Designing a minibinder for a Lokiarchaeota Hsp20 protein

The target is an Hsp20/alpha crystallin family protein from Candidatus Lokiarchaeota, or possibly one domain of it. The site consists mostly of strands and adjoining loops, with hydrophobic and aromatic side chains set among polar ones.

Target sequence: MALVENEKSKAMQESKTKEEQDEVYYRVFPDMRRRINYEDKKIFIEVSLPGVKKENITLKVLPTWFHLIGRRGHMEYSANQAFGAEVVPEKTKAKYDNGLLEITAYIRDPMDDAKEISL

Starting binder, 90 residues: VEEEEEEELSALAFFRPKEFELFLEFELEQSRNKEDREILKEMLRILEEARLSPKKKRRIYKALFELIQDEPISFKELGEEIRKAIAAAQ

Predicted structure:
């Protein structure tokens, strides 16, 4: 009795895991807005992801562009966008609240890579 | 959605060919569509086997990068563009 239920639960968990990775049939470009603050060397990007849970968002940041996927059932929001400048991926920050993803990227300052040479 | 065309052109000036290969790897890692996964694997295989020179990579990947911005391109269409670009580079 208990052993049979345990094996059934394991099989259902495995099936649930495969079903939770719902196959995606619709890829949609999300609504987004981008602004650059040149004084602060920041790029602000706002992406609307209605109905997307935070754990279903994947954001990858590269020096010149970013890649975003937000899955919602059989659909995903998909964006592959240039920043408009070279940024520092390691400094990039993101915040997600109420279906709005806010990305703050920092424009690369060449002096950040500079080395002072002792004489 | 507000789009800044001047900013998009500026970002293309900083384009690094490696970022296109990372894009394909990201899409393959994240894909939840079986047909798309097979197409993405084939794209990566085709590009690896083409052994494009660094100069050809820069030219070809920059053009492909422009295709993937704004609206999602179908991976079938992207794969067709990759094959055409490699054939033209022969």
């Amino acid at each position: 009795m208990a052993l049979v239920e345990n094996e059934k639960s394991k099989a259902m968990q495995e099936s649930k895991t495969k079903e939770e990775q719902d196959e995606v049939y619709y890829r949609v470009f999300p609504d987004m807005r981008r602004r650059i603050n040149y004084e602060d060397k920041k790029i602000f990007i706002e992406v609307s992801l209605p109905g997307v849970k935070k754990e279903n968002i994947t954001l990858k940041v590269l020096p010149t562009w970013f890649h975003l996927i937000g899955r919602r059932g059989h659909m995903e929001y998909s964006a592959n966008q240039a920043f408009g400048a070279e940024v520092v991926p390691e400094k990039t920050k993101a915040k997600y609240d109420n279906g709005l993803l806010e990305i703050t990227a920092y424009i690369r300052d060449p002096m950040d890579d500079a080395k002072e040479i002792s004489l | 959605v507000e789009e800044e065309e001047e900013e998009e052109l500026s970002a293309l000036a900083f384009f690094r060919p490696k970022e296109f290969e990372l894009f394909l790897e990201f899409e393959l890692e994240q894909s939840r569509n079986k047909e798309d996964r097979e197409i993405l694997k084939e794209m990566l295989r085709i590009l690896e086997e083409a052994r494009l020179s660094p100069k050809k990579k820069r030219r070809i990947y920059k053009a492909l990068f422009e295709l993937i911005q704004d609206e999602p391109i179908s991976f079938k269409e992207l794969g067709e563009e990759i094959r055409k670009a490699i054939a033209a580079a022969q």

Nothing here is measured in a lab: structures and outcomes alike are computed. A script chooses the mutations, and each mutant is built on and compared with the best design so far, the incumbent. Mutations are always in the binder, and target residues are marked as such.

Problem: What do Glu7 to Arg and Glu19 to Leu do to binding?

Solution: They are predicted to impair it greatly. In the incumbent, Glu7 in helix 1 forms a salt bridge with target Arg34, while Glu19 in helix 2 hydrogen-bonds to target Thr64. The mutant cannot be placed reliably. Arginine might repel its former partner, and leucine's side chain cannot hydrogen-bond, so either could be responsible.

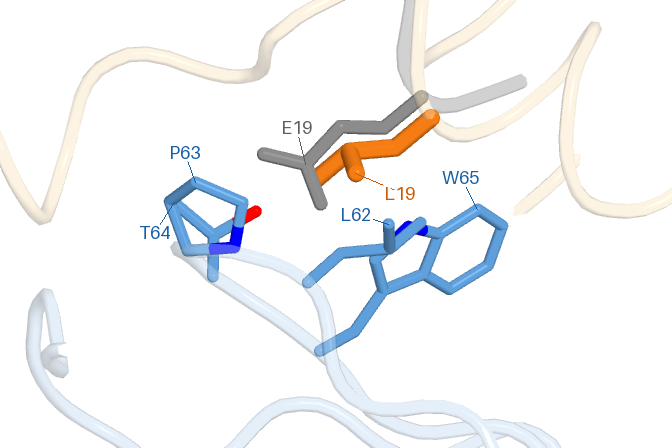
Glu19 to Leu, overlaid on the earlier pose, with the old side chain gray, the new one orange, and target Leu62, Pro63, Thr64 and Trp65 blue. Only one of the repeated predictions is pictured each time, with dashes for its possible hydrogen bonds; the text follows the consensus of the predictions, so the two can differ.

Problem: Do Arg32 to Ser and Asp70 to Pro strengthen the binder's hold?

Solution: No, predicted binding gets weaker. Both sit in loops. Arg32 lies against target Gln21 and Arg71 and pairs its backbone with that of target Val24, whereas serine only grazes this area. Pro70 gains contact with target Phe29, apparently too little to compensate.

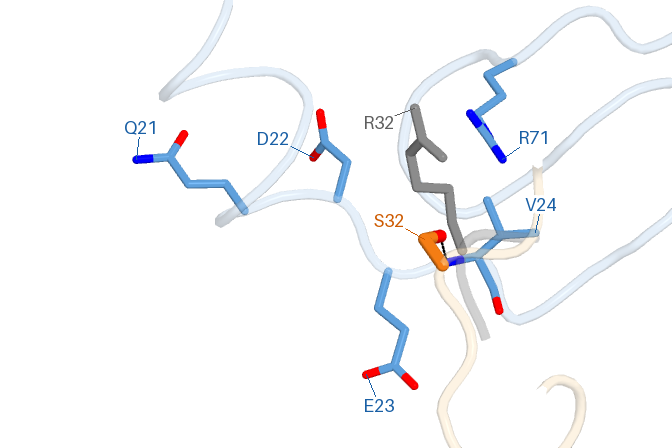
Arg32 to Ser, near target Gln21, Val24 and Arg71.

Problem: With Arg32 to Trp and Asp70 to Glu, is binding stronger or weaker?

Solution: Much weaker, by prediction. Trp32 rests against target Tyr25 and Arg71, but the backbone bond to target Val24 goes, and Glu70 finds no lasting partner. The binder shifts, and its Gln30, Asn33 and Lys34 lose hydrogen bonds, suggesting that this loop accommodates the bulky ring poorly.

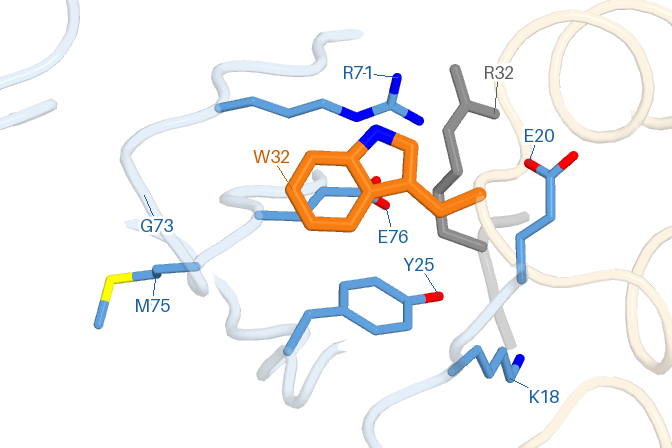
Arg32 to Trp, near target Tyr25, Arg71 and Glu76.

Problem: Is Asn33 to His deleterious to binding?

Solution: Yes, it is modelled as deleterious. This loop asparagine hydrogen-bonds to the backbone of target Val24. Histidine bonds to the backbone of target Glu23 instead and touches target Tyr25. The pose moves, and binder Arg32 and Lys34 lose their backbone bonds, which probably outweighs the gains.

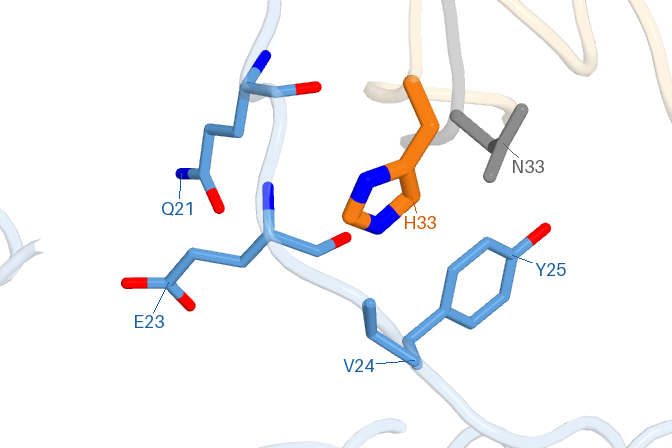
Asn33 to His, beside target Glu23, Val24 and Tyr25.

Problem: Do Glu19 to Lys and Phe23 to Ser favour or disfavour binding?

Solution: They strongly disfavour predicted binding. No dependable pose emerges, so the reasons are conjecture. Lysine cannot accept hydrogen bonds from target Thr64 as glutamate can, and serine removes the helix 2 ring that covers target His67 and Asn80.

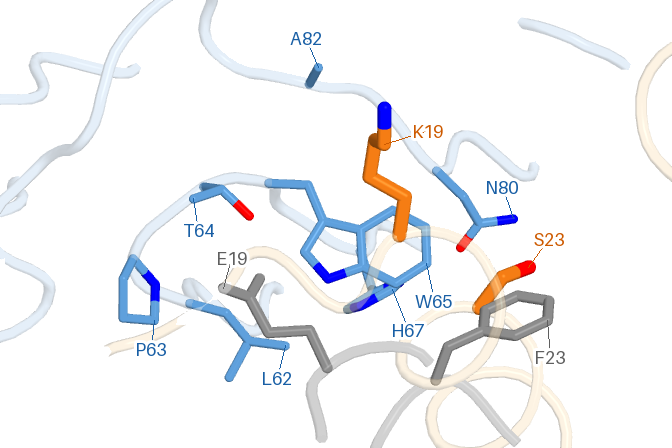
Glu19 to Lys and Phe23 to Ser, overlaid on the earlier pose, near target Thr64, Trp65, His67 and Asn80.

Problem: How do Phe15 to Met and Glu27 to His affect binding?

Solution: They enhance predicted binding, and both are carried forward. Loop residue Phe15 only skims target Thr64, while the flexible methionine settles against target Trp65. In helix 2, His27 keeps the hydrogen bond to target Asn80, adds contact with target Ile69 and removes a negative charge near target Glu76. The pose shifts, bringing binder Gln69 and Asp70 onto target Gln81. Better packing and reduced repulsion may both contribute.

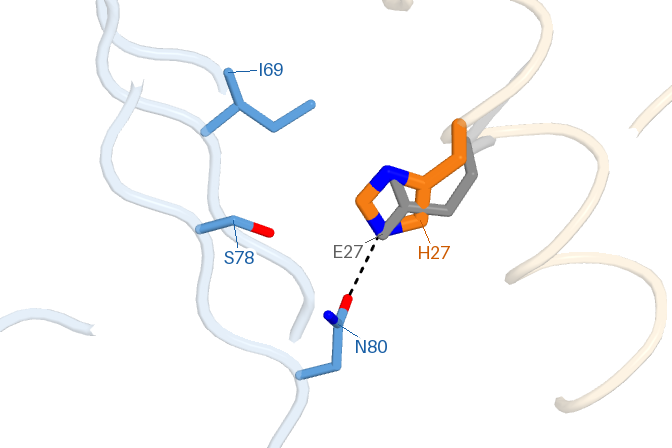
Glu27 to His, with the old binder overlaid on the new pose, near target Ile69, Ser78 and Asn80.

Problem: Does Pro72 to Val tighten the binder's grip?

Solution: Yes, it strengthens computed binding, and this mutant becomes the incumbent. Both loop residues contact target Arg27, Val28 and Phe29. The pose adjusts so that binder Phe26 reaches target Leu68 and binder His27 leans on target Asn80, although binder Asp36 loses a salt bridge to target Arg27. Removing proline's backbone constraint may let the binder seat better.

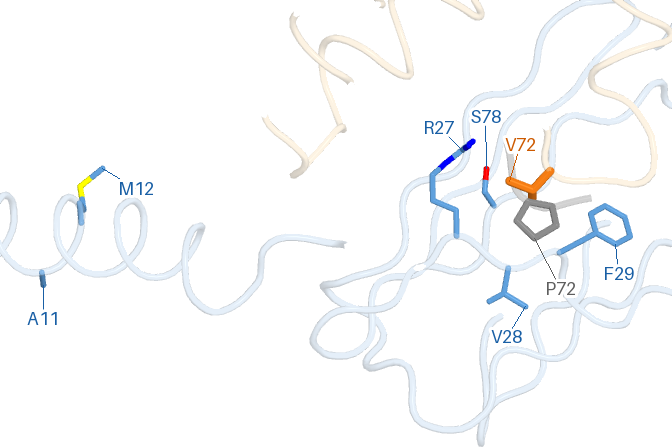
Pro72 to Val, beside target Arg27, Val28 and Phe29.

Problem: Is binding stronger or weaker with Glu19 to Asp and Gln30 to Leu?

Solution: Neither; it is predicted to be about equal, so the incumbent stays. The shorter Asp19 still hydrogen-bonds to target Thr64 but loses the bonds to the target's backbone. Leu30, in helix 2, keeps contact with target Thr58 and Ile69 while giving up the hydrogen bond to that threonine. These bonds may be dispensable, or the mutations may offset each other.

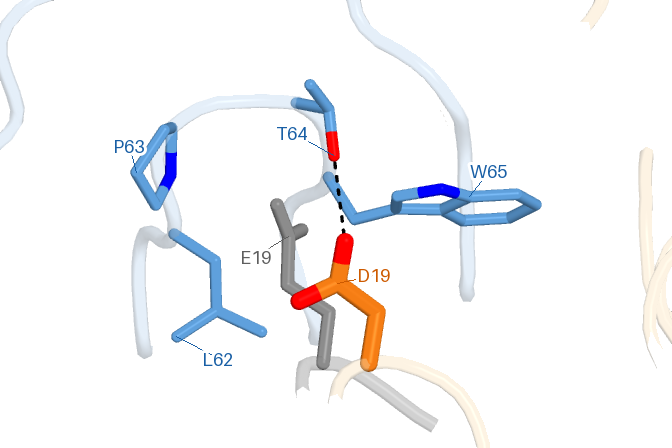
Glu19 to Asp, near target Leu62, Thr64 and Trp65.

Problem: Does Gln69 to Asn harm binding?

Solution: Yes, it is predicted to be deleterious. The shorter loop amide still touches target Trp65 and bonds to the backbone of target Ala82, but exchanges packing against target Gln81 for a hydrogen bond. Binder Phe26 also loses target Leu68. Glutamine's extra reach seems to matter.

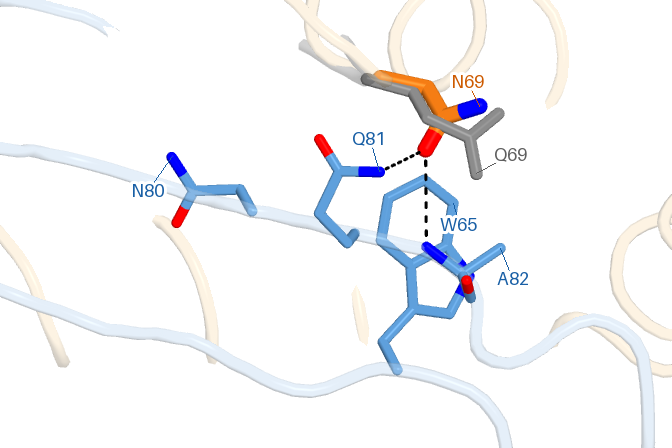
Gln69 to Asn, among target Trp65, Asn80, Gln81 and Ala82.

Problem: Do Phe26 to Tyr and Asn33 to Ser work for or against binding?

Solution: They heavily disfavour it in the model. In helix 2, Phe26 spans target Thr58, Lys60, His67, Leu68 and Ile69. Tyrosine loses the leucine contact and hydrogen-bonds to the threonine, while binder Gln30 stops doing so. Ser33, perhaps too short, loses the bond to target Val24. Either mutation could account for the drop.

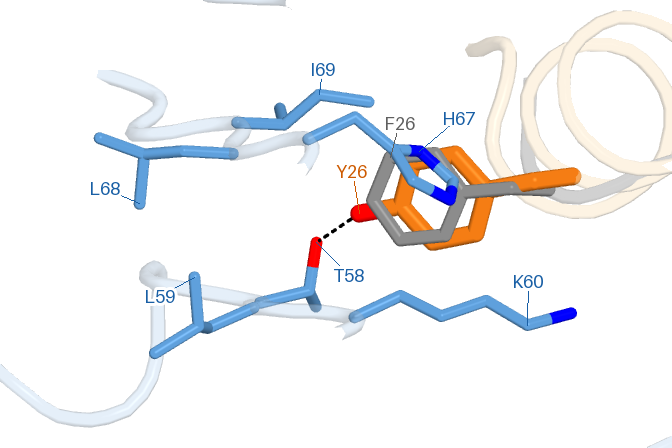
Phe26 to Tyr, near target Thr58, Lys60, His67 and Ile69.

Problem: What happens to binding with Gln30 to His and Phe65 to Gly?

Solution: It is predicted to improve, and both mutations join the incumbent. His30 keeps contact with target Thr58 but loses glutamine's hydrogen bonds. In helix 4, Gly65 all but gives up contact with target Trp65, which binder Met15 now meets again. Removing the ring may make room for methionine, but the contacts, mostly losses, do not readily explain the gain.

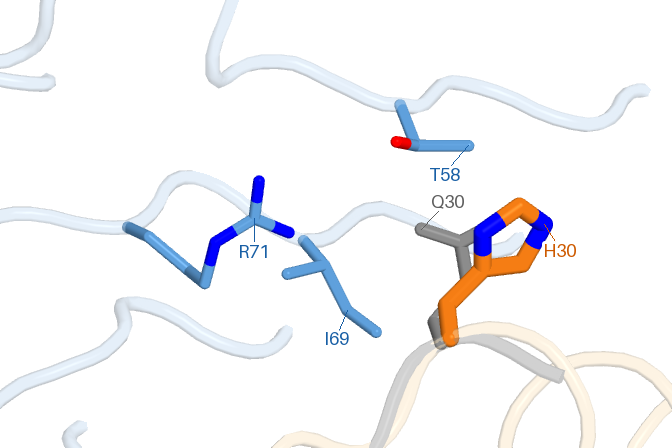
Gln30 to His, near target Thr58, Ile69 and Arg71.

Problem: Do Leu9 to Tyr and Val72 to Ala strengthen binding?

Solution: No, modelled binding gets weaker. Position 9, in helix 1, has no persistent target contact with either residue. Ala72 keeps target Arg27 and Val28 but no longer reaches target Phe29. That lost hydrophobic contact is a plausible cause, though Tyr9 could act indirectly.

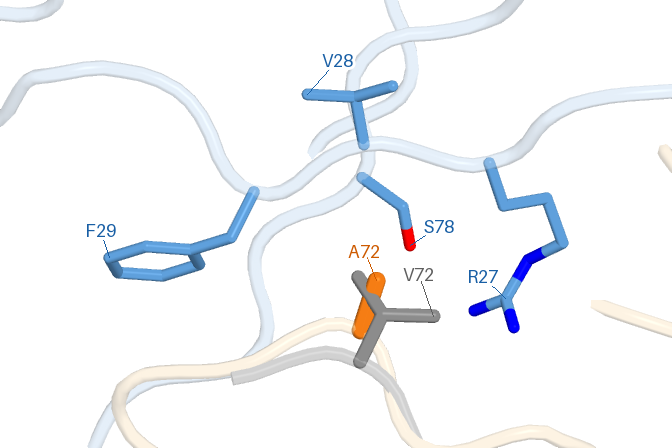
Val72 to Ala, near target Arg27, Val28 and Phe29.

Problem: Which word fits binding after Leu9 to Val and Phe23 to Leu, stronger or weaker?

Solution: Weaker, according to the prediction. Val9 likewise has no regular partner, and Leu23 touches target His67 and Asn80 as phenylalanine does. The contacts leave the result unexplained, though a flat ring may fit there better.

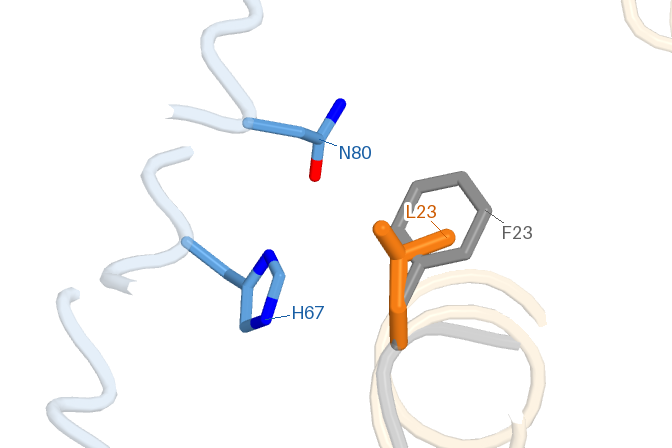
Phe23 to Leu, beside target His67 and Asn80.

Problem: Are Phe26 to Ser and Lys34 to His deleterious?

Solution: Yes, severely so for predicted binding. Ser26 hydrogen-bonds to target His67 but loses target Thr58, Leu68 and Ile69. Position 34, in helix 3, gives up only marginal contact. Elsewhere, binder Arg16 loses its salt bridge to target Glu86. Despite some new contacts, the missing ring is the likelier cause.

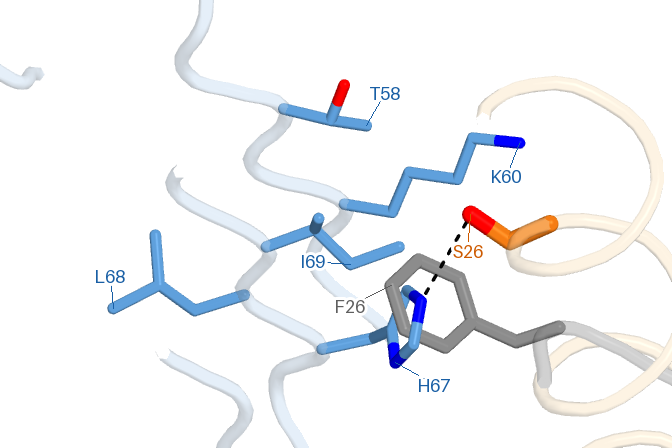
Phe26 to Ser, near target Thr58, Lys60, His67, Leu68 and Ile69.

Problem: Do Ser10 to Gln and Asp36 to Ser favour or disfavour binding?

Solution: They sharply disfavour computed binding. Ser10 in helix 1 and Asp36 in helix 3 merely brush target Gly84 and Arg27, respectively, and their replacements make no stable contact. Such small local losses explain little, but the pose shifts and binder Asp70 loses its hydrogen bonds to target Gln81, suggesting an indirect effect.

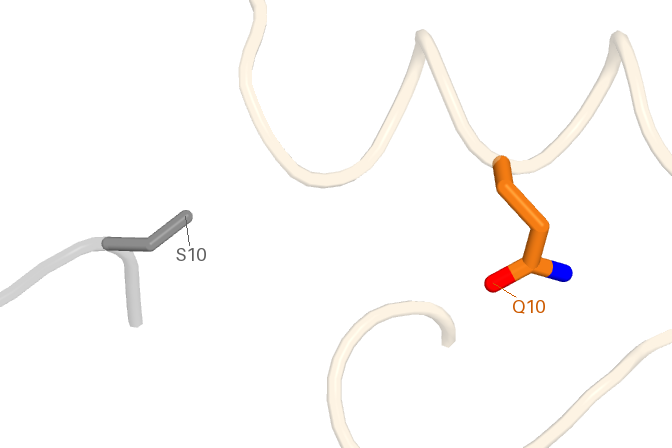
Ser10 to Gln, with the old binder overlaid on the new pose and no target residue near enough to draw.

Problem: What do Asn33 to Ser and Val72 to Ala do to binding?

Solution: They are expected to impair it greatly. Ser33 touches target Val24 without bonding to its backbone, and Ala72 comes away from target Arg27, Val28 and Phe29. Binder Asp70 again loses its bonds to target Gln81. Shortening both side chains appears to loosen both loops.

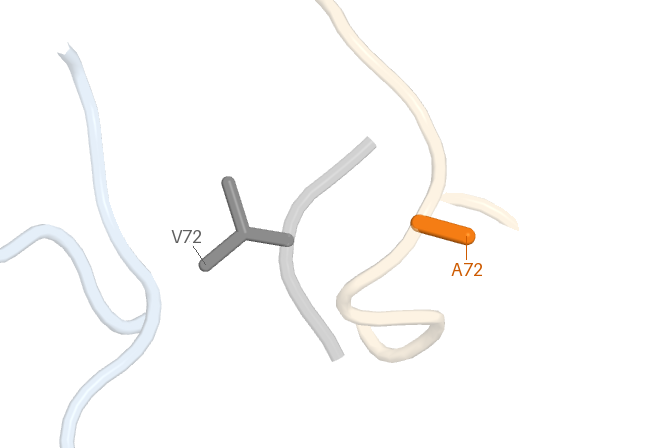
Val72 to Ala, with the old binder overlaid on the new pose and no target residue within drawing range.

Problem: Do Asn33 to Trp and Gln69 to Leu give a firmer hold?

Solution: No, predicted binding gets much weaker. In a shifted pose, Trp33 spreads along target Val24 through Arg27, and Leu69 still meets target Trp65. The amides' bonds to the backbones of target Val24 and Ala82 disappear, as do binder Asp70's bonds to target Gln81. Hydrophobic contact seems a poor substitute for these polar links.

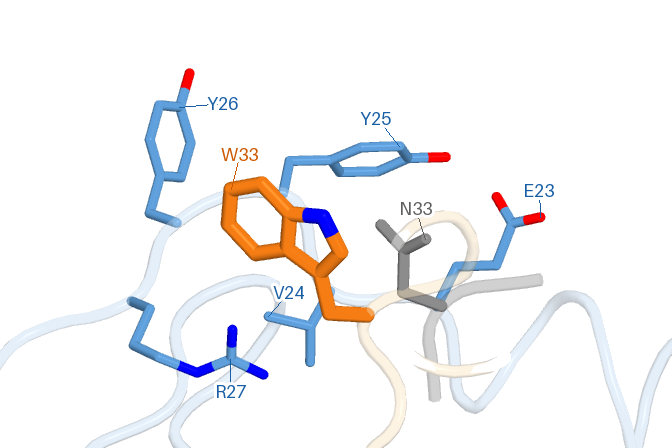
Asn33 to Trp, alongside target Val24, Tyr25, Tyr26 and Arg27.

Problem: Does Phe75 to Leu make binding stronger or weaker?

Solution: Far weaker, as modelled. Phe75, in helix 5, lies against target Arg27, which leucine scarcely reaches, and binder Asp70 loses its bonds to target Gln81. An aromatic face suits arginine's flat, charged group, so the ring may anchor the preceding binder loop.

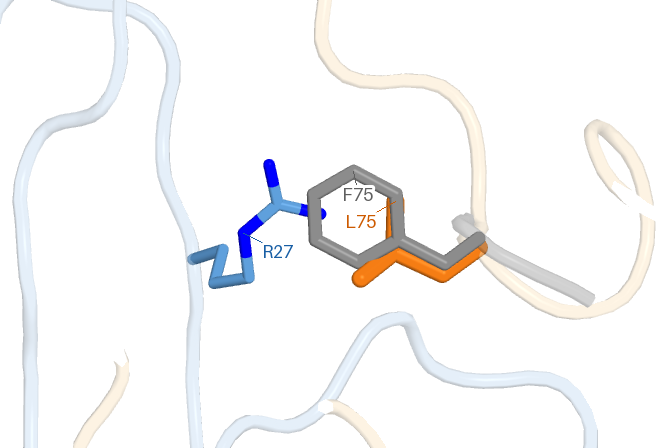
Phe75 to Leu, beside target Arg27.

The best design overall carries Phe15 to Met, Glu27 to His, Gln30 to His, Phe65 to Gly and Pro72 to Val. It is predicted to bind far better than the start, with a confidently modelled interface.

Final sequence: VEEEEEEELSALAFMRPKEFELFLEFHLEHSRNKEDREILKEMLRILEEARLSPKKKRRIYKALGELIQDEVISFKELGEEIRKAIAAAQ

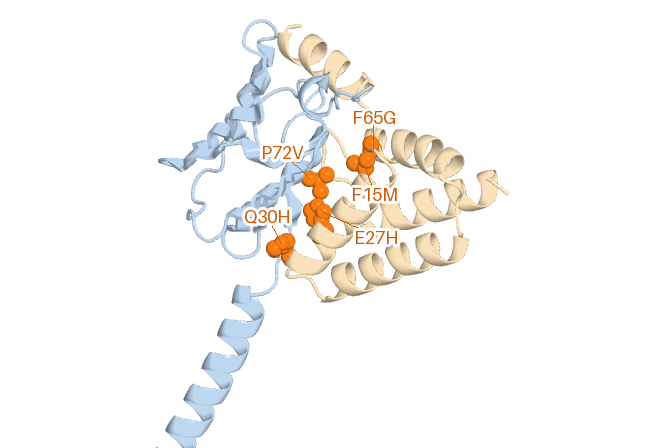
The final complex, with the target pale blue, the binder pale orange and side chains that differ from the start as orange spheres.

The predictions favour a binder whose helix 2 lays aromatic rings on the target's strands: Phe23 over target His67 and Asn80, and Phe26 across the patch around target His67 and Ile69. They also favour an acidic residue at binder position 19 for target Thr64, histidine at 27 for target Asn80 and methionine at 15 for target Trp65. All of these inferences rest on paired mutations, as does the less explicable gain from His30 and Gly65.

Single mutations give firmer guidance. The predictions prefer binder Asn33 for the backbone of target Val24, the longer amide of Gln69 for target Gln81 and Ala82, valine at 72 against target Arg27 through Phe29, and the aromatic Phe75 on target Arg27. They argue against shrinking the rings at binder positions 23, 26 and 75, swapping Arg32 for serine or tryptophan, or trading the loop amides for hydrophobic bulk. They also warn against changes, even distant ones, that pull binder Asp70 off target Gln81.